# Mutations in a minibinder against lipoprotein NlpI

The target is lipoprotein NlpI from Bacteroidota.

Target sequence: MRYFFTLFAIVFLLTSCNNKEDRSSKLIRDGIQKLYAAEFEEAMEIFQKSAKLNPKNPEAWFYIGAMYQNKQDFNTAIEYYSKAIDLKNDYADAYYNRGQCWFYLGDRNNSCDDWLLAENYGRENLNELLDKCN

Starting minibinder sequence: MSKKAIYKVIEISLKGAIEAAFFHPDALSDEEVKRLEELKEKAKNEKFTKKDADEFEKLLDKLADKIEPRKFKIWKKNLERLRAM

In silico complex, binder last:
């Protein structure tokens, strides 16, 4: 009886986890649609909802960072891209975008370090950018 | 580029080479695979030298036809970056 109840609780937890991941990912897709419609405030609210629902979703933090980058708040964008990278350490697009933010802040070393990692994690067509890094 | 980032991409290159050797078990001897693992730990600890780069390049060349050409080119370039430090 104790074993059966424990098994039941494990199945419920796994099911709840999958539902949160699905809903968080759906919110990301909804937020992207708002971005394409140029509804930036609404997109931000949706991405923030996705992060609240599943704080371990690296895409949620990535898109929040992208929204701050779009506002030219590069320091805040870097903070959120860094959180996405902490959750997914091979997130090539997050390294690339954080590198762009560093570039606009005039920090050439951090920009080039991030672009180097983006290339090595699979982001293509960075040869010309990285040639200018030495 | 910082030394830390260069050591990191050398580590990534070594992980990829070890993976290629795993899926192609007749490409390198057991001793050569063990050496790749040792070199990876040196890169992780930022103790990877230019002599280590020469050794890794020889092992990497033995894996050349087992590695996607774009990745092979990138990993070779990472060794050039280390030698330029």
């Amino acid at each position: 009886m104790r074993y059966f109840f424990t098994l039941f609780a494990i199945v419920f937890l796994l099911t709840s986890c999958n539902n949160k991941e699905d809903r968080s990912s759906k919110l990301i897709r909804d937020g992207i649609q708002k971005l394409y419609a140029a509804e930036f405030e609404e997109a931000m609210e949706i991405f923030q909802k996705s992060a609240k629902l599943n704080p371990k979703n690296p895409e949620a933090w990535f898109y929040i960072g992208a929204m701050y980058q779009n506002k030219q708040d590069f320091n805040t964008a870097i903070e959120y891209y860094s959180k996405a990278i902490d959750l997914k350490n091979d997130y090539a697009d997050a390294y690339y975008n954080r590198g762009q933010c560093w570039f606009y802040l005039g920090d050439r070393n951090n920009s080039c370090d991030d672009w180097l990692l983006a290339e090595n994690y699979g982001r293509e067509n960075l040869n010309e950018l990285l040639d200018k890094c030495n | 580029m910082s030394k830390k980032a260069i050591y990191k991409v050398i580590e990534i290159s070594l992980k990829g080479a070890i993976e290629a050797a795993f899926f192609h078990p007749d490409a390198l001897s057991d001793e050569e695979v063990k050496r790749l693992e040792e070199l990876k730990e040196k890169a992780k600890n930022e103790k990877f030298t230019k002599k280590d780069a020469d050794e890794f390049e020889k092992l990497l060349d033995k894996l050349a036809d087992k590695i996607e050409p774009r990745k092979f080119k990138i990993w070779k370039k990472n060794l050039e970056r280390l030698r330029a430090m």

All structures and outcomes here come from computed predictions of the interface, not from measurements.

## I12->V

The mutation I12->V, in binder helix 1, gives a large predicted loss against the starting design. Isoleucine rests against target N120 and Y121, whereas valine, one carbon smaller, reaches only Y121. Binder M1 also loses touch with target C133. Valine may be too short to fill this site.

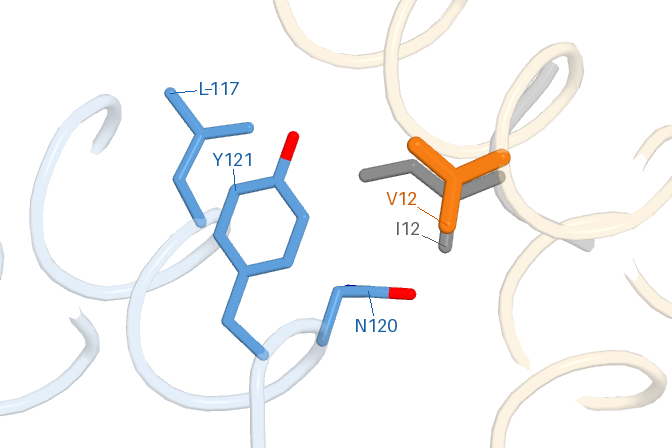
Close-up of I12->V, with the old side chain in gray, the new one in orange, and target L117, N120 and Y121 in blue. Dashes in these pictures mark polar contacts in a single prediction; the text follows the consensus of the predictions, so the two can differ.

## R81->V

With R81->V in helix 4, the mutant is a much poorer predicted binder than the starting design. Arginine lies against target L116 and forms a salt bridge with target E119, while the mutant cannot be placed reliably on the target. A short, branched side chain probably lacks the reach to stand in for arginine.

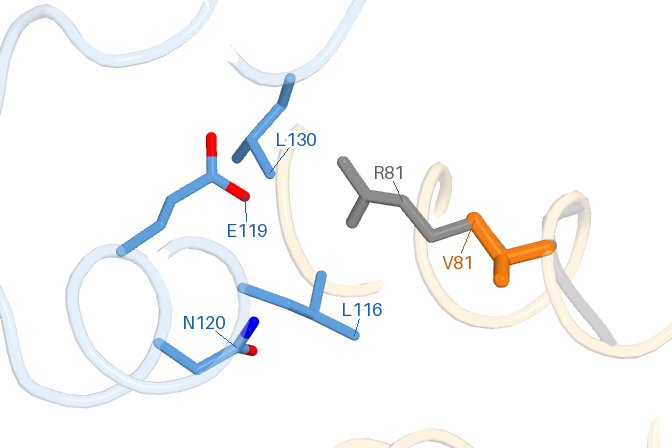
R81->V with target L116, E119, N120 and L130.

## F72->Y

F72->Y, in helix 4, is expected to help, and this mutant becomes the current lead. Neither ring makes a persistent contact with the target, so the added hydroxyl presumably acts indirectly. Elsewhere, binder R70 gains a hydrogen bond to the backbone of target R123, and binder M1 loses contact with target L130.

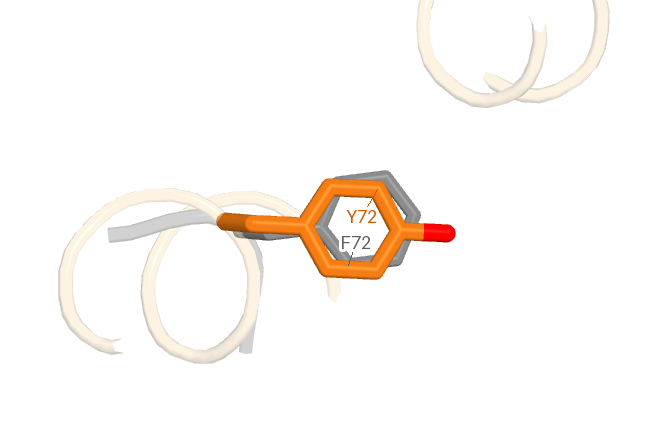
F72->Y, with no target residue near enough to be drawn.

## S2->K

A large predicted loss follows from S2->K in the binder's N-terminal loop. S2 hydrogen-bonds to target D113 through both backbone and side chain, and the lysine mutant has no dependable bound model. Although lysine complements aspartate in charge, the site appears to favor the short-range geometry of a small hydroxyl side chain.

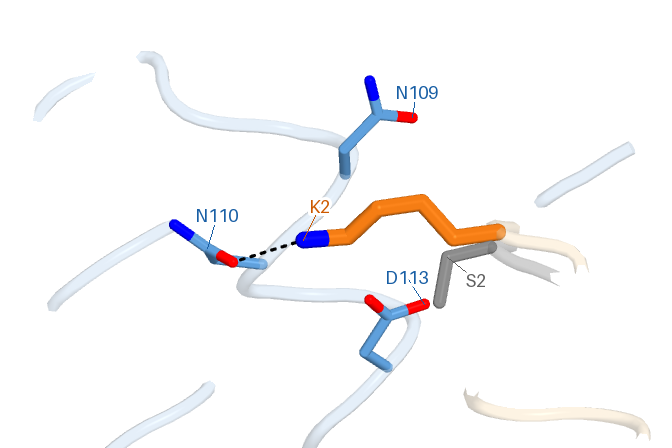
S2->K beside target N109, N110 and D113.

## A5->V/I74->T

Combining A5->V in helix 1 with I74->T in helix 4 makes a poorer predicted binder than the current lead. A5 touches only target D113, while valine also reaches target L116 and L117. Threonine retains isoleucine's contact with target E119. Binder R70 trades its hydrogen bond to target R123 for a salt bridge with target E124. This mutant alone cannot show which mutation is responsible.

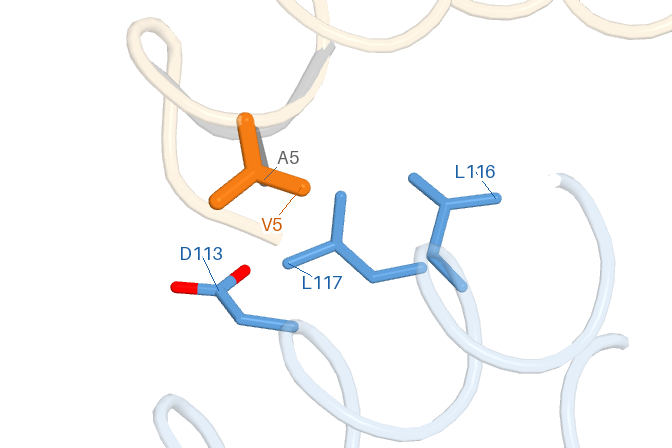
A5->V with target D113, L116 and L117.

## M1->F/I74->T

M1->F/I74->T, which alters the N-terminus and helix 4, is expected to hurt. In the current lead, M1 sits against target C112, L116 and C133, and phenylalanine extends this nonpolar contact to target L130. T74 still meets target E119, but binder R70 loses its bond to the backbone of target R123. The broader coverage at position 1 is not enough to make the pair favorable.

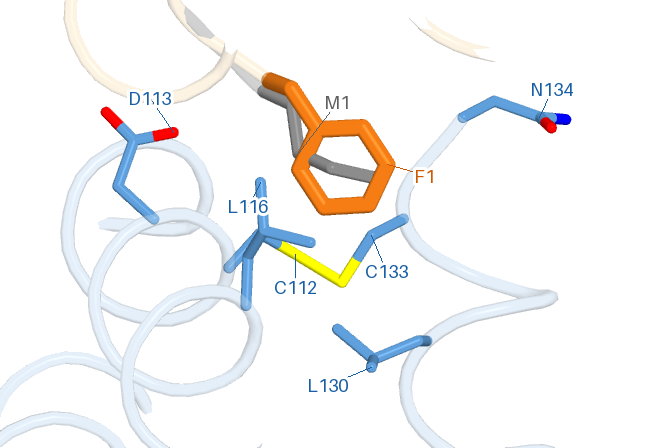
M1->F among target C112, L116, L130 and C133.

## I74->T

On its own, I74->T produces a large predicted loss. Both side chains contact target E119, and binder R70 again switches from the target R123 backbone to a salt bridge with target E124. The smaller, more polar threonine may cover the aliphatic part of E119 less well. Both preceding double mutants lose less, suggesting that A5->V and M1->F each offset part of the cost.

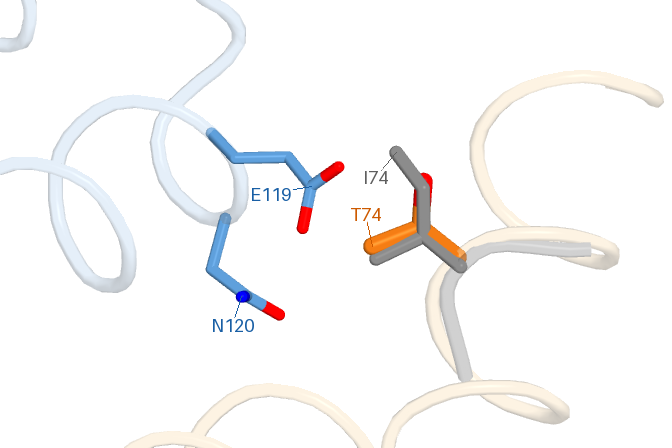
I74->T next to target E119 and N120.

## I12->Y

The helix 1 mutant I12->Y is a far poorer predicted binder than the current lead. I12 leans on target Y121 in the lead, but with tyrosine no convincing arrangement of the complex emerges. Since the smaller valine is also unfavorable, the site seems to need a close match in size and shape.

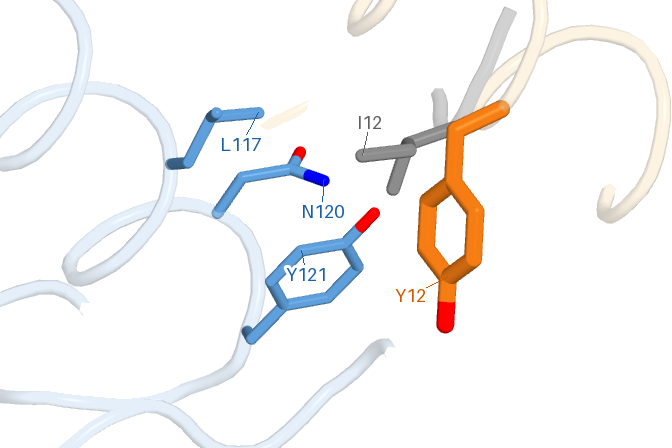
I12->Y with target L117, N120 and Y121.

## A5->K/K8->L

Together, A5->K and K8->L in helix 1 are expected to hurt substantially. K5 keeps alanine's contact with target D113 and adds target L117, while L8 lies against L117 as K8 does. These contacts do not account for the loss. A long, charged side chain may fit poorly at position 5, but neither mutation is tested separately.

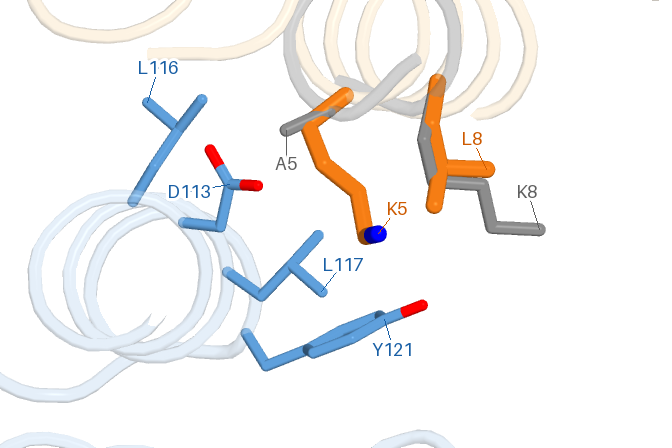
A5->K/K8->L with target D113, L116, L117 and Y121.

## M1->F

M1->F alone leaves predicted binding essentially unchanged, and the current lead still carries only F72->Y. The N-terminal ring adds target L130 to methionine's contacts with target C112, L116 and C133. Meanwhile, the salt bridge between binder K77 and target D131 disappears, so the two effects may roughly cancel.

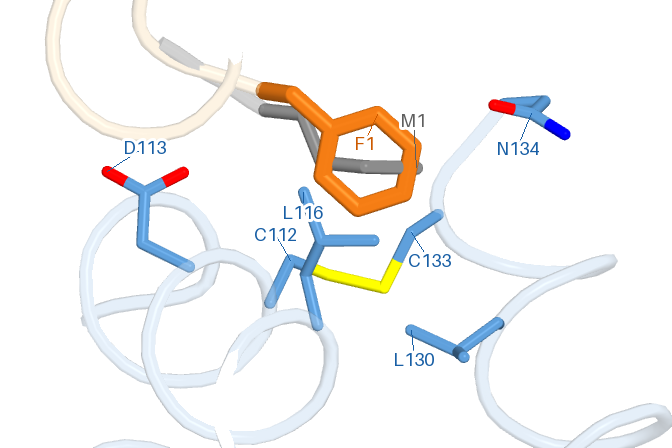
M1->F near target C112, L116, L130 and C133.

## K8->Q/R70->K

Pairing K8->Q in helix 1 with R70->K in helix 4 brings a large predicted loss. Glutamine only grazes target L117, on which K8 rests. R70 contacts target E124 and hydrogen-bonds to the target R123 backbone, whereas lysine forms a salt bridge with E124 instead. Either mutation could be responsible, and the new charge pair does not rescue the mutant.

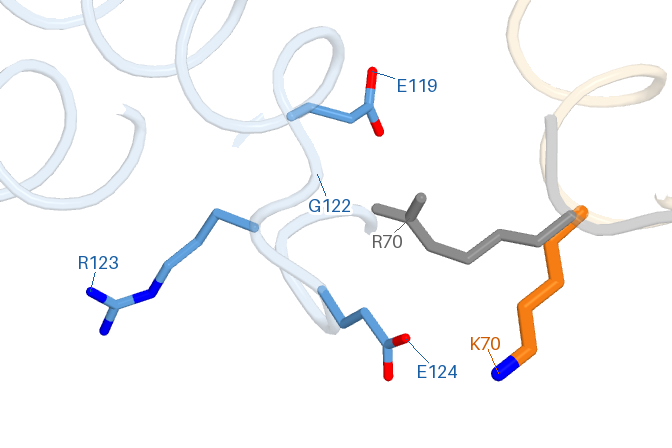
R70->K with target E119, G122, R123 and E124.

## M1->F/A5->V

M1->F/A5->V, in the N-terminal loop and helix 1, yields a predicted gain, and both mutations join F72->Y in the current lead. F1 adds target L130 to the contacts with target C112, L116 and C133, and V5 reaches target L117 as well as D113. Binder R70 loses its hydrogen bond to target R123.

Because M1->F alone is neutral in the same background, valine appears to make the difference, plausibly by covering more nonpolar surface than alanine. Whether it would give a gain without F1 is untested.

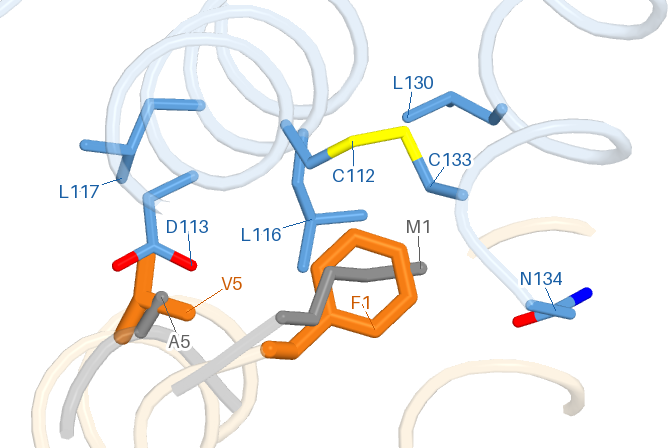
M1->F/A5->V with target C112, D113, L116, L117, L130 and C133.

## I74->T/L82->F

The helix 4 double mutant I74->T/L82->F is a poorer predicted binder than the current lead. Position 74 stays against target E119, and neither leucine nor phenylalanine at position 82 engages the target consistently. Binder V5 gains contact with target L116. The earlier single mutant makes I74->T the likelier cause, although the effect of L82->F is not isolated.

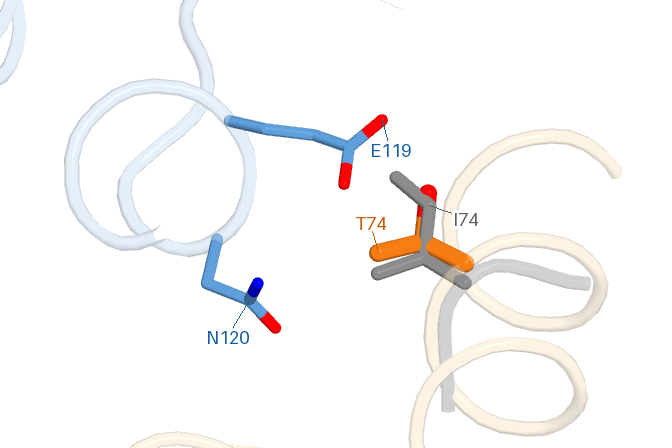
I74->T alongside target E119 and N120.

## F1->Q

At the N-terminus, F1->Q is expected to hurt considerably. Glutamine keeps the contacts with target C112 and L116 but gives up target L130 and C133, while binder V5 picks up L116. This patch of leucines and cysteines probably suits a large hydrophobic residue, whether phenylalanine or methionine, better than a polar amide.

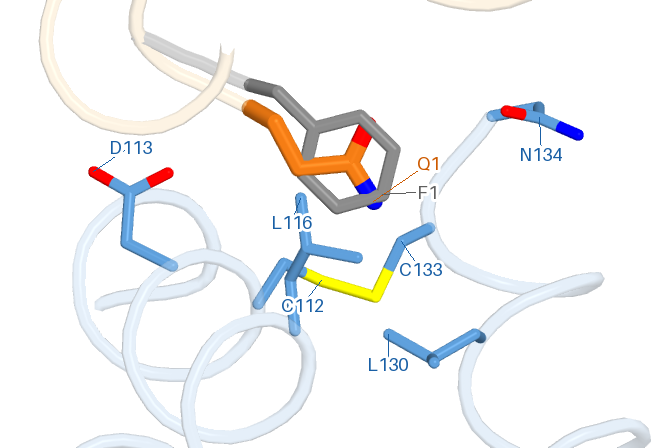
F1->Q among target C112, L116, L130 and C133.

## K34->E

K34->E, in helix 2, makes a better predicted binder and is carried into the current lead. Neither residue has a lasting contact with the target, and the only contact gained is between binder V5 and target L116. That contact also appears in losing mutants, so it does not explain the result. The charge reversal may act through the binder's own structure.

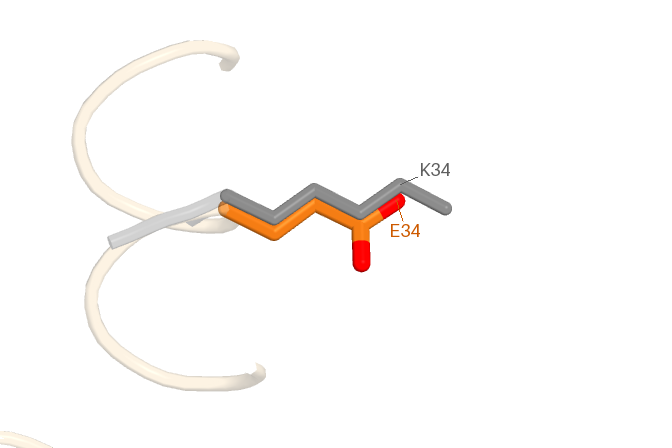
K34->E, with no target residue close enough to appear.

## V9->Q/I12->T

The helix 1 pair V9->Q/I12->T results in a large predicted loss. In the current lead, V9 sits against target L116 and N120, and I12 against target N120 and Y121. The mutant has no well-defined placement on the target. Making both residues polar probably disrupts the nonpolar face of the helix, though their separate contributions are unknown.

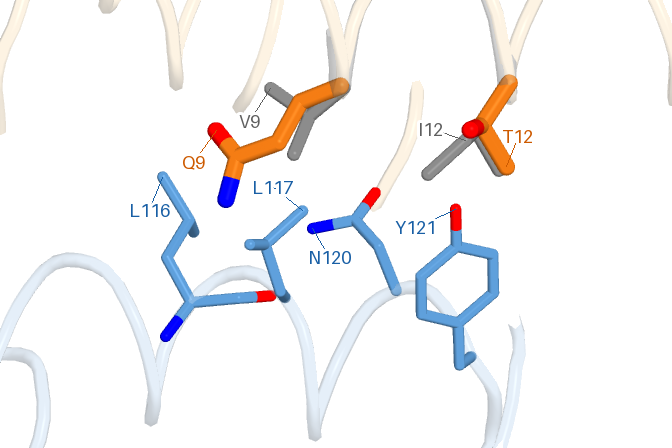
V9->Q/I12->T laid onto the current lead's pose, with target L116, L117, N120 and Y121.

## V5->N

With V5->N in helix 1, the mutant is a much poorer predicted binder. Valine spans target D113, L116 and L117, but asparagine touches only L117. Binder R81 regains a salt bridge with target E119, absent from the current lead, without making up the difference. As asparagine is close to valine in size, polarity or shape is the likely problem.

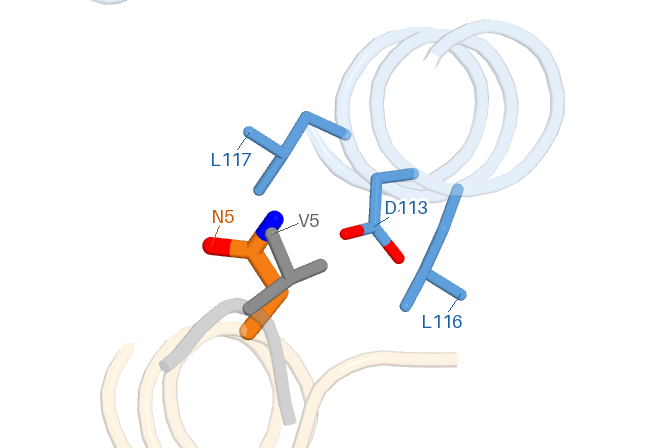
V5->N with target D113, L116 and L117.

## I74->T/N78->D

In helix 4, I74->T/N78->D is expected to hurt greatly. D78 preserves asparagine's hydrogen bond to target N120 but puts a negative charge near target E119. T74 remains against E119, and binder V5 loses target L116. Charge repulsion plausibly contributes, but I74->T causes a large loss by itself in an earlier lead, so the cost of N78->D is uncertain.

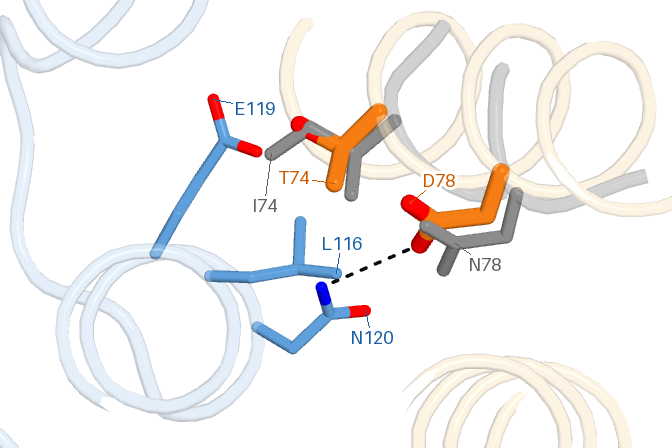
I74->T/N78->D with target L116, E119 and N120.

## V5->H

V5->H in helix 1 leads to a large predicted loss. Histidine keeps valine's contacts with target D113 and L117 but misses target L116, and the salt bridge from binder R81 to target E119 returns. Together with the asparagine and lysine mutants, this suggests that position 5 favors a compact, nonpolar side chain.

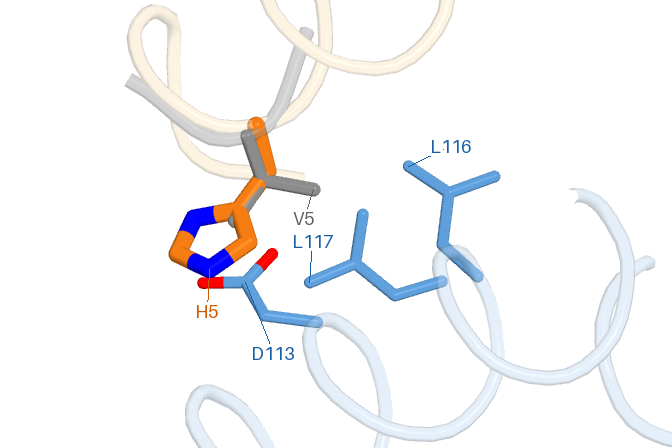
V5->H beside target D113, L116 and L117.

## M1->F/A5->V/K34->E/F72->Y

The best design overall carries M1->F/A5->V/K34->E/F72->Y. It is a far better predicted binder than the starting design, and its interface is modelled with confidence.

Final sequence: FSKKVIYKVIEISLKGAIEAAFFHPDALSDEEVERLEELKEKAKNEKFTKKDADEFEKLLDKLADKIEPRKYKIWKKNLERLRAM

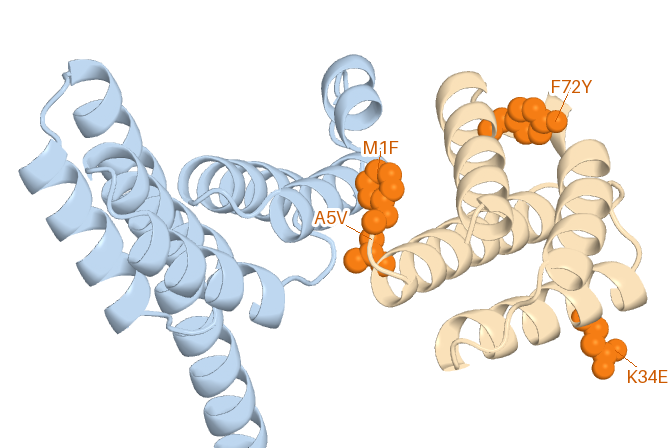
The whole final complex, with the target in pale blue, the binder in pale orange, and side chains that differ from the start as orange spheres.

## What the predictions favor against NlpI

The predictions favor a closely fitted nonpolar surface along the binder's N-terminus and helix 1. Position 1 suits a large hydrophobic residue against target C112, L116, L130 and C133, and position 5 suits valine across target D113, L116 and L117. Binder V9 and I12 continue this surface over target L116, N120 and Y121, with isoleucine preferred to both valine and tyrosine at position 12. Alongside them, the small S2 hydrogen-bonds to target D113, and the long chain of K8 covers target L117.

On helix 4, the favored design has nonpolar I74 against target E119 and neutral N78 hydrogen-bonded to target N120. Long basic residues complete the interface: R70 meets target E124, K77 pairs with target D131, and R81 lies against target L116. Away from the interface, binder Y72 and E34 each bring a predicted gain for reasons the contacts leave open.

The predictions argue against polar residues at binder positions 1 and 5, or at 9 and 12 together, and against lysine at 2, threonine at 74 and valine at 81. A negative charge at 78 is also suspect. An added salt bridge is a poor guide by itself, since bridges to target E119 or E124 appear in several poorer predicted binders and are absent from the final design.